Nanobody edits against an archaeal HicB-like antitoxin domain

A leucine on one helix of the target lay where two loops of the starting nanobody met, touched by both CDR2 and CDR3. The target was an archaeal HicB-like antitoxin domain-containing protein, and the site ran from this helix onto neighbouring strands. All structures were predicted, and every binding outcome was computed from them rather than measured.

Target sequence: MNIEMENQLSCNVSIITEKIDDKLVYLARCEELGISDFGDTIEEALKHLKTSLNLLIKYDSSKAEPLKKMQPLFTTRLFL

Starting nanobody: QVQLVESGGGLVQAGGSLRLSCAASERIFRLGAMGWFRQAPGKEREFVAAILGSVGITDYADSVKGRFTISRDNNKNTISLQMNSLKPEDTAVYYCAAGPPTELLELEEEYDHWGQGTQVTVSS

Predicted starting complex, target first:
């Protein structure tokens, strides 16, 4: 018997470091929606981003549509 | 250290308008949530309005809906509160606050950083 999965919401997240006021912070960006949040650790940045995304979807459920596909993003660096 | 600075308070007649501004350092501005609280003499501090910057979601106390507008200026690292149709009961010290993203924008416990406050006095 196959169990149908509910639509799971997810996004591809890019994480970069930035220096703000001589302190390192982590920026987490939801690539599908272009929403970014910051934290003093990667875990905090992801938590803040998740909070913002959940609130956005609560206020505008159409924002969930791009997050229904589990389409992975692969990145690399090409040395020239 | 003071990392949030309010301005724009003053004395105004009932029915008038004021615009408050709050300037923040870049780090504080990027925390995600910013808002306004106020405290009248003899009363507890109460929520006025807030904005979650990454997604632009706003929240307002029922007592100010339709009269007050919060906005954000990413170029100046400021938020503003446009206060129209002012009433004597709007008289208070107005505080700017900042914290991380939260679903509970109205709860002062969610805000880690606070300004010194600016007085707004509305006379009849």
């Amino acid at each position: 018997m196959n169990i149908e999965m509910e639509n799971q919401l997810s996004c591809n997240v890019s994480i970069i470091t930035e220096k703000i006021d001589d302190k390192l912070v982590y920026l987490a960006r939801c690539e599908e929606l272009g929403i970014s949040d910051f934290g003093d650790t990667i875990e905090e940045a992801l938590k803040h981003l998740k909070t913002s995304l959940n609130l956005l979807i609560k206020y505008d459920s159409s924002k969930a549509e791009p997050l229904k596909k589990m389409q992975p993003l692969f990145t690399t660096r090409l040395f020239l | 250290q003071v990392q949030l600075v309010e301005s724009g308070g003053g004395l105004v007649q009932a029915g008038g308008s004021l615009r408050l501004s709050c300037a923040a350092s870049e780090r504080i501005f990027r925390l995600g949530a910013m808002g306004w609280f106020r405290q009248a003499p003899g009363k507890e501090r109460e929520f006025v309005a807030a904005i979650l910057g990454s997604v632009g979601i706003t929240d307002y106390a029922d007592s100010v809906k339709g009269r007050f507008t919060i906005s954000r200026d990413n170029n100046k690292n400021t938020i503003s509160l446009q206060m129209n149709s002012l009433k004597p009961e709007d008289t208070a010290v107005y505080y700017c606050a900042a914290g991380p993203p939260t679903e509970l924008l109205e709860l002062e416990e969610e805000y880690d950083h606070w300004g010194q406050g600016t007085q707004v006095t509305v006379s009849s």

Residues are numbered sequentially along each chain, not by an antibody scheme. Edits always refer to the binder.

The first design carried G56D in CDR2, where the glycine had no steady contact with the target. Predicted affinity rose, and this became the best design so far. The aspartate made no steady contact either, although binder L105 now packed on target L55, the helix leucine, and binder R27 left target I20. Any benefit was probably indirect, perhaps through loop shape.

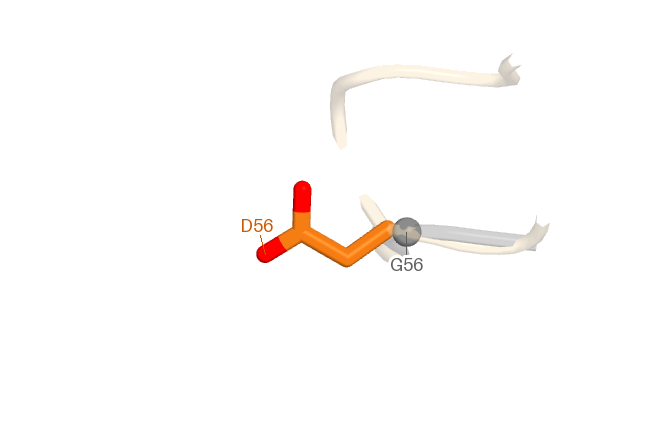
G56D, with no target residue near enough to draw; in close-ups the old side chain is gray, the new one orange and target residues blue. These views use one predicted model apiece and draw its polar contacts as dashes; the discussion ignores those that don't recur across predictions.

V55Y+I57W+E103I+L105E changed four residues facing the helix. V55 had packed on target I35, S52 and L56, and I57 on target L55, L56 and Y59; E103 and L105 both touched target L55, with E103 also reaching N54. The design ranked far lower, with no reliable binding pose predicted. Bulky rings and a new charge may have suited this largely nonpolar surface poorly, but no single edit could be blamed.

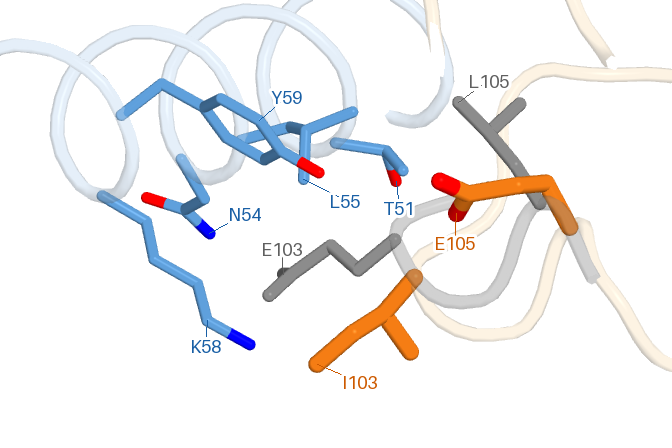
E103I and L105E, laid onto the earlier pose, with target T51, N54, L55, K58 and Y59.

L52N replaced a CDR2 leucine that packed on target S52 and L55. The prediction was essentially unchanged, and the edit was not kept. The asparagine still packed on L55 and hydrogen-bonded to S52, while binder S54 exchanged its bond to S52 for one to the target S36 backbone. Binder E103 lost its packing on L55, so gains and losses may have cancelled.

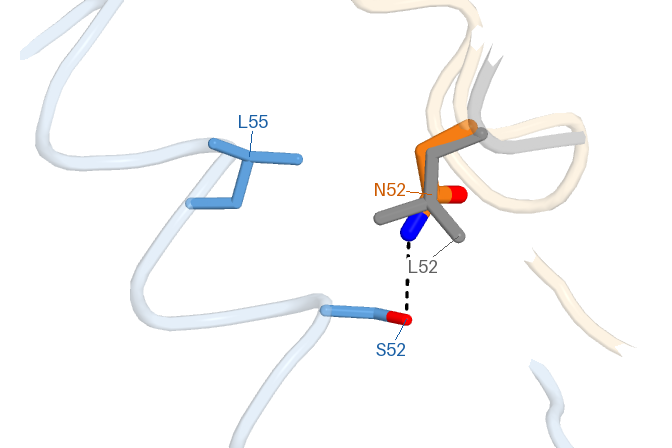
L52N beside target S52 and L55.

In CDR1, R27N replaced an arginine that formed a salt bridge with target D40 but lay near the like charge of K23. This design came out behind in the prediction. The asparagine packed on target I20 and made a backbone hydrogen bond to D21, which apparently did not repay the lost salt bridge.

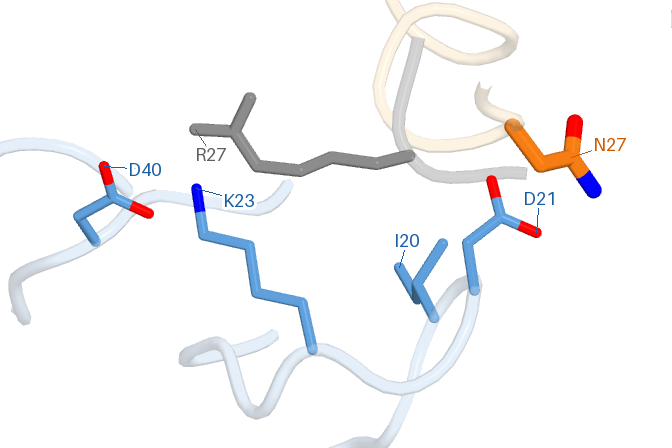
R27N with target I20, D21, K23 and D40.

D59V altered a CDR2 aspartate that only grazed target Y59. Predicted affinity stayed about level, and the edit was set aside. The valine made no steady contact, consistent with a position on the fringe of the interface.

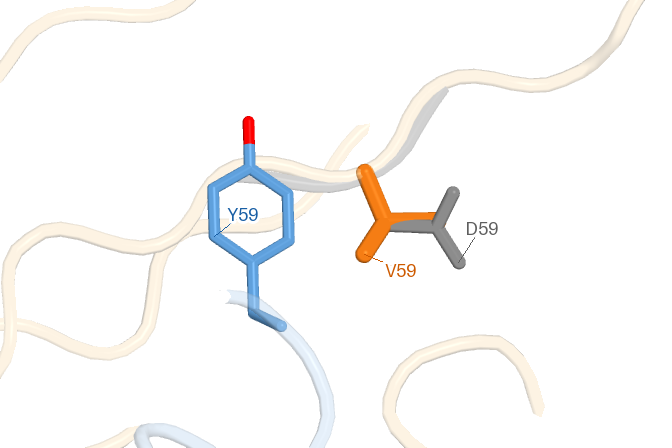
D59V near target Y59.

L52I+S54K+P101N+T102S spanned CDR2 and CDR3. L52 had packed on target S52 and L55, S54 had hydrogen-bonded to target D37 and S52, P101 had packed on target H48 and T51, and T102 had brushed T51 and L55. The result was expected to be a much weaker binder. K54 formed a salt bridge with D37 and bonded to the S36 backbone, and N101 bonded to target S52. However, I52 scarcely reached L55, S102 remained marginal, and binder V55 and I57 lost part of their packing. The new polar contacts seemed a poor exchange for close nonpolar fit.

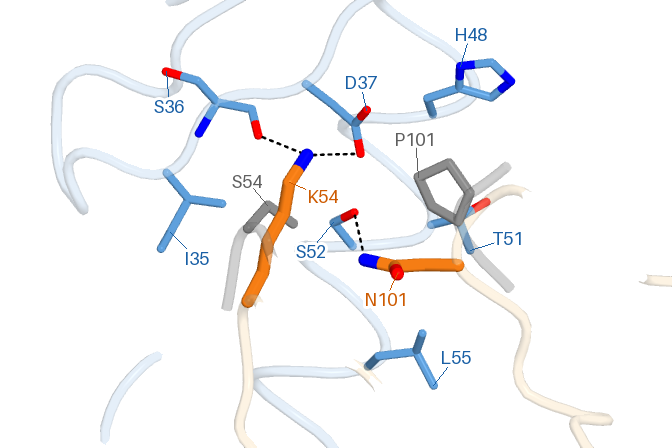
P101N and S54K with target I35, S36, D37, H48, T51, S52 and L55.

R30F+L52Q+I57Y+T102N involved all three loops. R30 had formed a salt bridge with target E18 and packed on I20 and F38. Binder L52 and I57 had rested on the helix around target L55, which T102 touched only lightly. This combination scored far below the best design so far, and the prediction gave no dependable pose. Crowding by the larger side chains at 52 and 57 was a possible but untested cause.

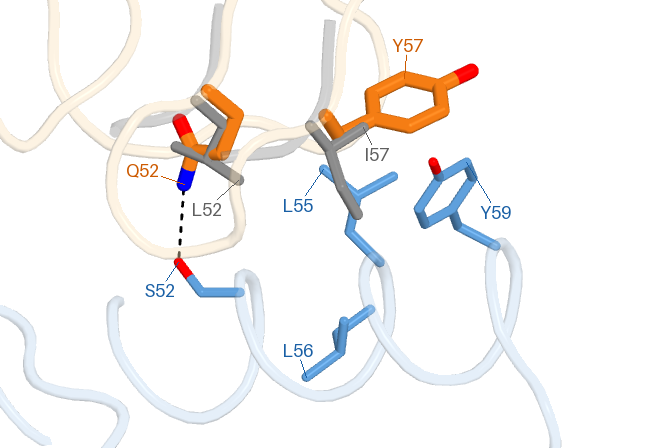
I57Y and L52Q with target S52, L55, L56 and Y59.

E26V+R27G+R30K+P100N mainly reworked CDR1. E26 had packed on target I20 near the like charge of D21, R27 and R30 had paired with target D40 and E18, and P100 had packed on target H48. Predicted affinity fell sharply, and the binder could not be placed with confidence. Disturbing the strand contacts while removing a loop-stiffening proline may have loosened both parts of the interface.

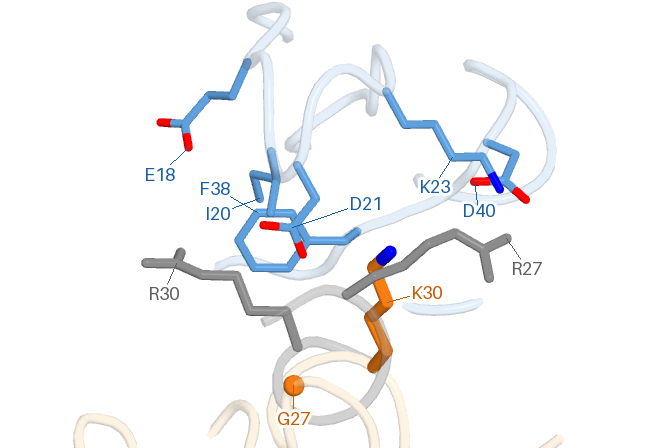
R30K and R27G with target E18, I20, D21, K23, F38 and D40.

T102A trimmed the CDR3 threonine that brushed target T51 and L55. It ranked about the same and was not retained. Alanine made the same faint contacts, suggesting that the hydroxyl contributed little, although binder E103 slipped off L55.

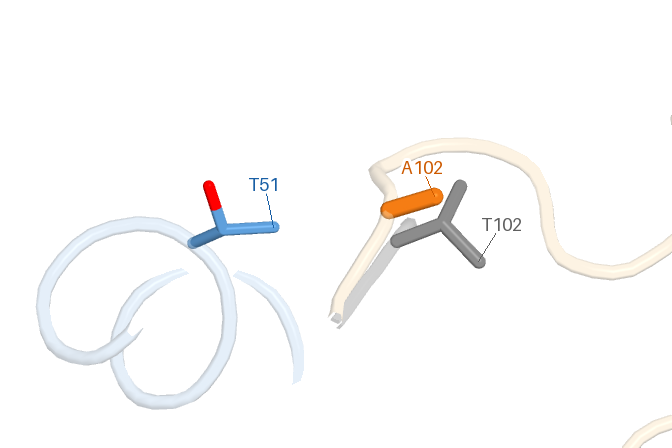
T102A beside target T51.

E103H exchanged the glutamate that packed on target N54 and L55. The design ranked lower. Histidine kept both contacts, but binder L105 no longer packed on L55. The ring may have displaced that part of the loop, or the lost negative charge may have mattered.

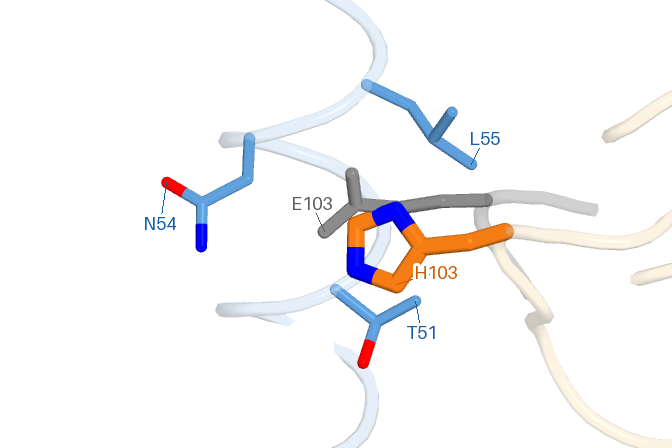
E103H with target T51, N54 and L55.

In R30H+G53L+D59V+T102A, the main contacts at stake were those of R30, with target E18, I20 and F38. G53 had no steady partner, and D59 and T102 only skimmed the helix. The combination came out ahead in the prediction, and all four edits were carried forward. H30 packed on I20 and F38 without the salt bridge, L53 made no steady contact, and V59 and A102 stayed peripheral. Binder I57, E103 and L105 all lost packing on target L55, so the contacts did not explain the gain. Since D59V and T102A had each been neutral alone, R30H or G53L may have been responsible, but neither was isolated.

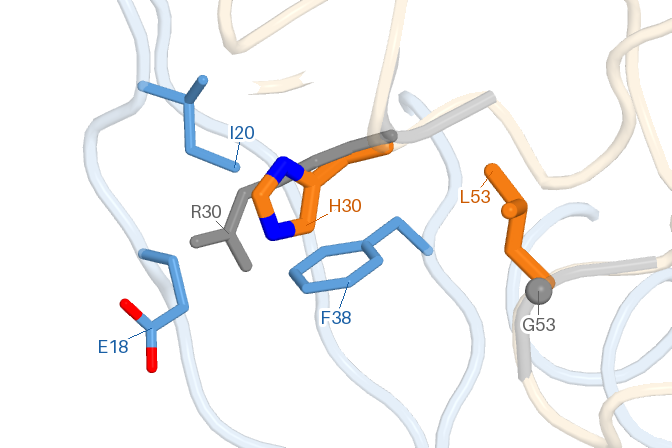
R30H and G53L with target E18, I20 and F38.

G32L added a side chain where a CDR1 glycine lay in slight contact with target D37. Predicted affinity dropped steeply. The leucine packed on D37 and binder L105 returned to target L55, but binder E26 and H30 lost target I20, and R27 lost a backbone hydrogen bond to D21. Nonpolar bulk against the aspartate probably pushed CDR1 away from the strands.

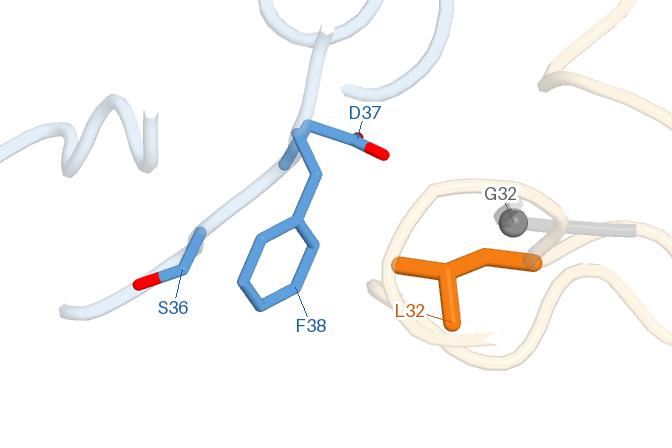
G32L with target S36, D37 and F38.

L52N was then made on the updated background, where the leucine still packed on target S52 and L55. It scored above the best design so far and took its place. As before, N52 hydrogen-bonded to S52 and packed on L55, and binder S54 switched to the target S36 backbone. This time binder I57 and L105 also regained packing on L55. That recovery may explain why a previously neutral edit now helped.

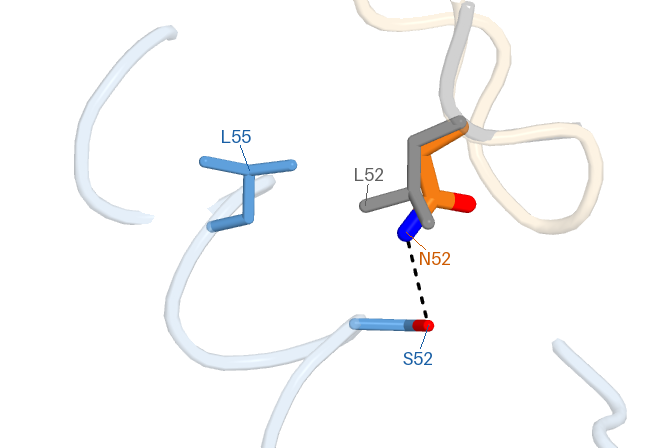
L52N on the updated background, with target S52 and L55.

V55P replaced the CDR2 valine lodged among target I35, S52 and L56. The design was expected to be a far weaker binder, and no trustworthy pose emerged. Proline constrains the backbone and lacks an amide hydrogen, so it may have distorted the loop as well as fitting less well than valine.

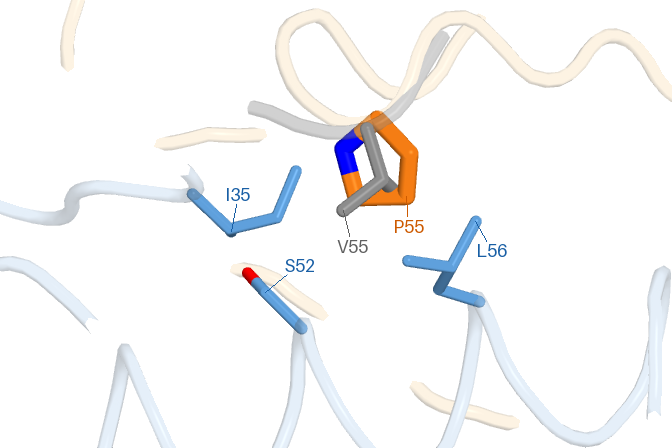
V55P with target I35, S52 and L56.

P101G removed the proline ring that packed on target H48 and T51. The design came out far behind in the prediction. Glycine only grazed T51, and the loss of packing, perhaps together with greater CDR3 flexibility, was the likely cause.

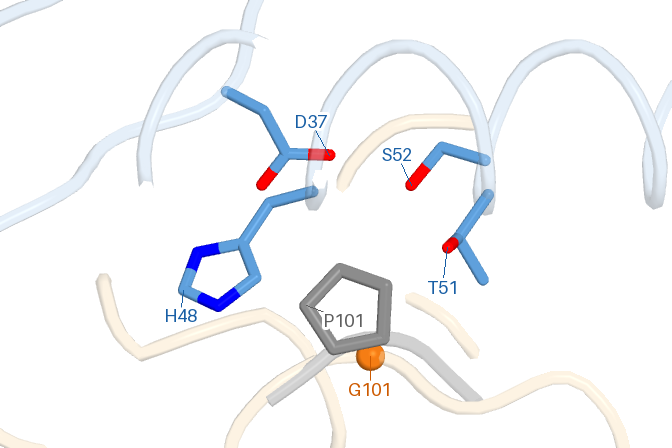
P101G with target D37, H48, T51 and S52.

L104I changed a CDR3 leucine that lightly touched target K58. Predicted affinity hardly moved, and the edit was not adopted. Isoleucine had no steady contact, suggesting that little depended on this touch.

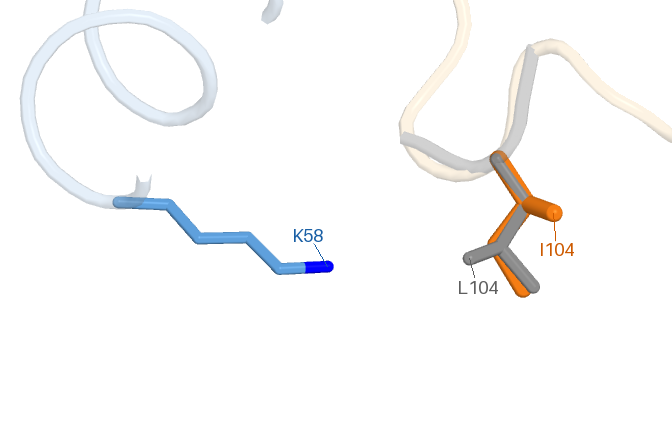
L104I near target K58.

The best design overall carried R30H+L52N+G53L+G56D+D59V+T102A. It ranked far higher than the starting nanobody, and its interface was predicted with confidence.

Final sequence: QVQLVESGGGLVQAGGSLRLSCAASERIFHLGAMGWFRQAPGKEREFVAAINLSVDITVYADSVKGRFTISRDNNKNTISLQMNSLKPEDTAVYYCAAGPPAELLELEEEYDHWGQGTQVTVSS

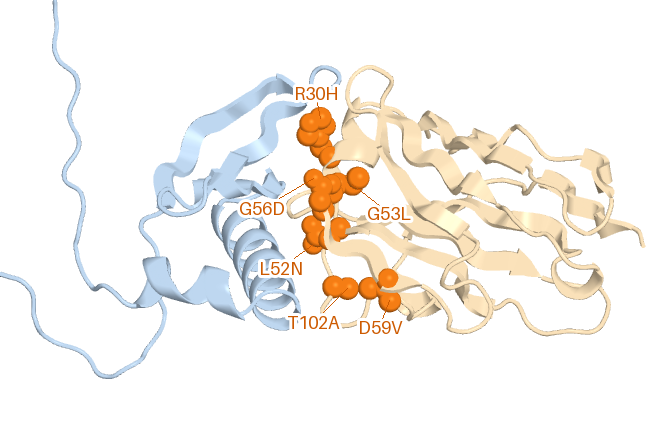
The final complex, with the target pale blue, the binder pale orange and side chains that differ from the start as orange spheres.

Against this target, the predictions favored compact nonpolar side chains along the helix: binder V55 among target I35, S52 and L56, I57 on target L55, L56 and Y59, L105 on L55, and P100 and P101 on H48, with P101 also covering T51. Beside this packing, they favored small hydrogen-bonding residues, with binder S54 facing target S36 and D37 and, depending on background, N52 facing target S52. On the strands, binder R27 paired with target D40, while H30 covered I20 and F38 without a salt bridge to E18. Aspartate was favored at binder position 56 despite making no steady contact, and positions 59, 102 and 104 tolerated the changes tried. The predictions argued against leucine at 32, proline at 55, glycine at 101, histidine at 103 and loss of the arginine at 27. Aromatic residues at 55 or 57 also warranted caution, although they were tested only alongside other edits.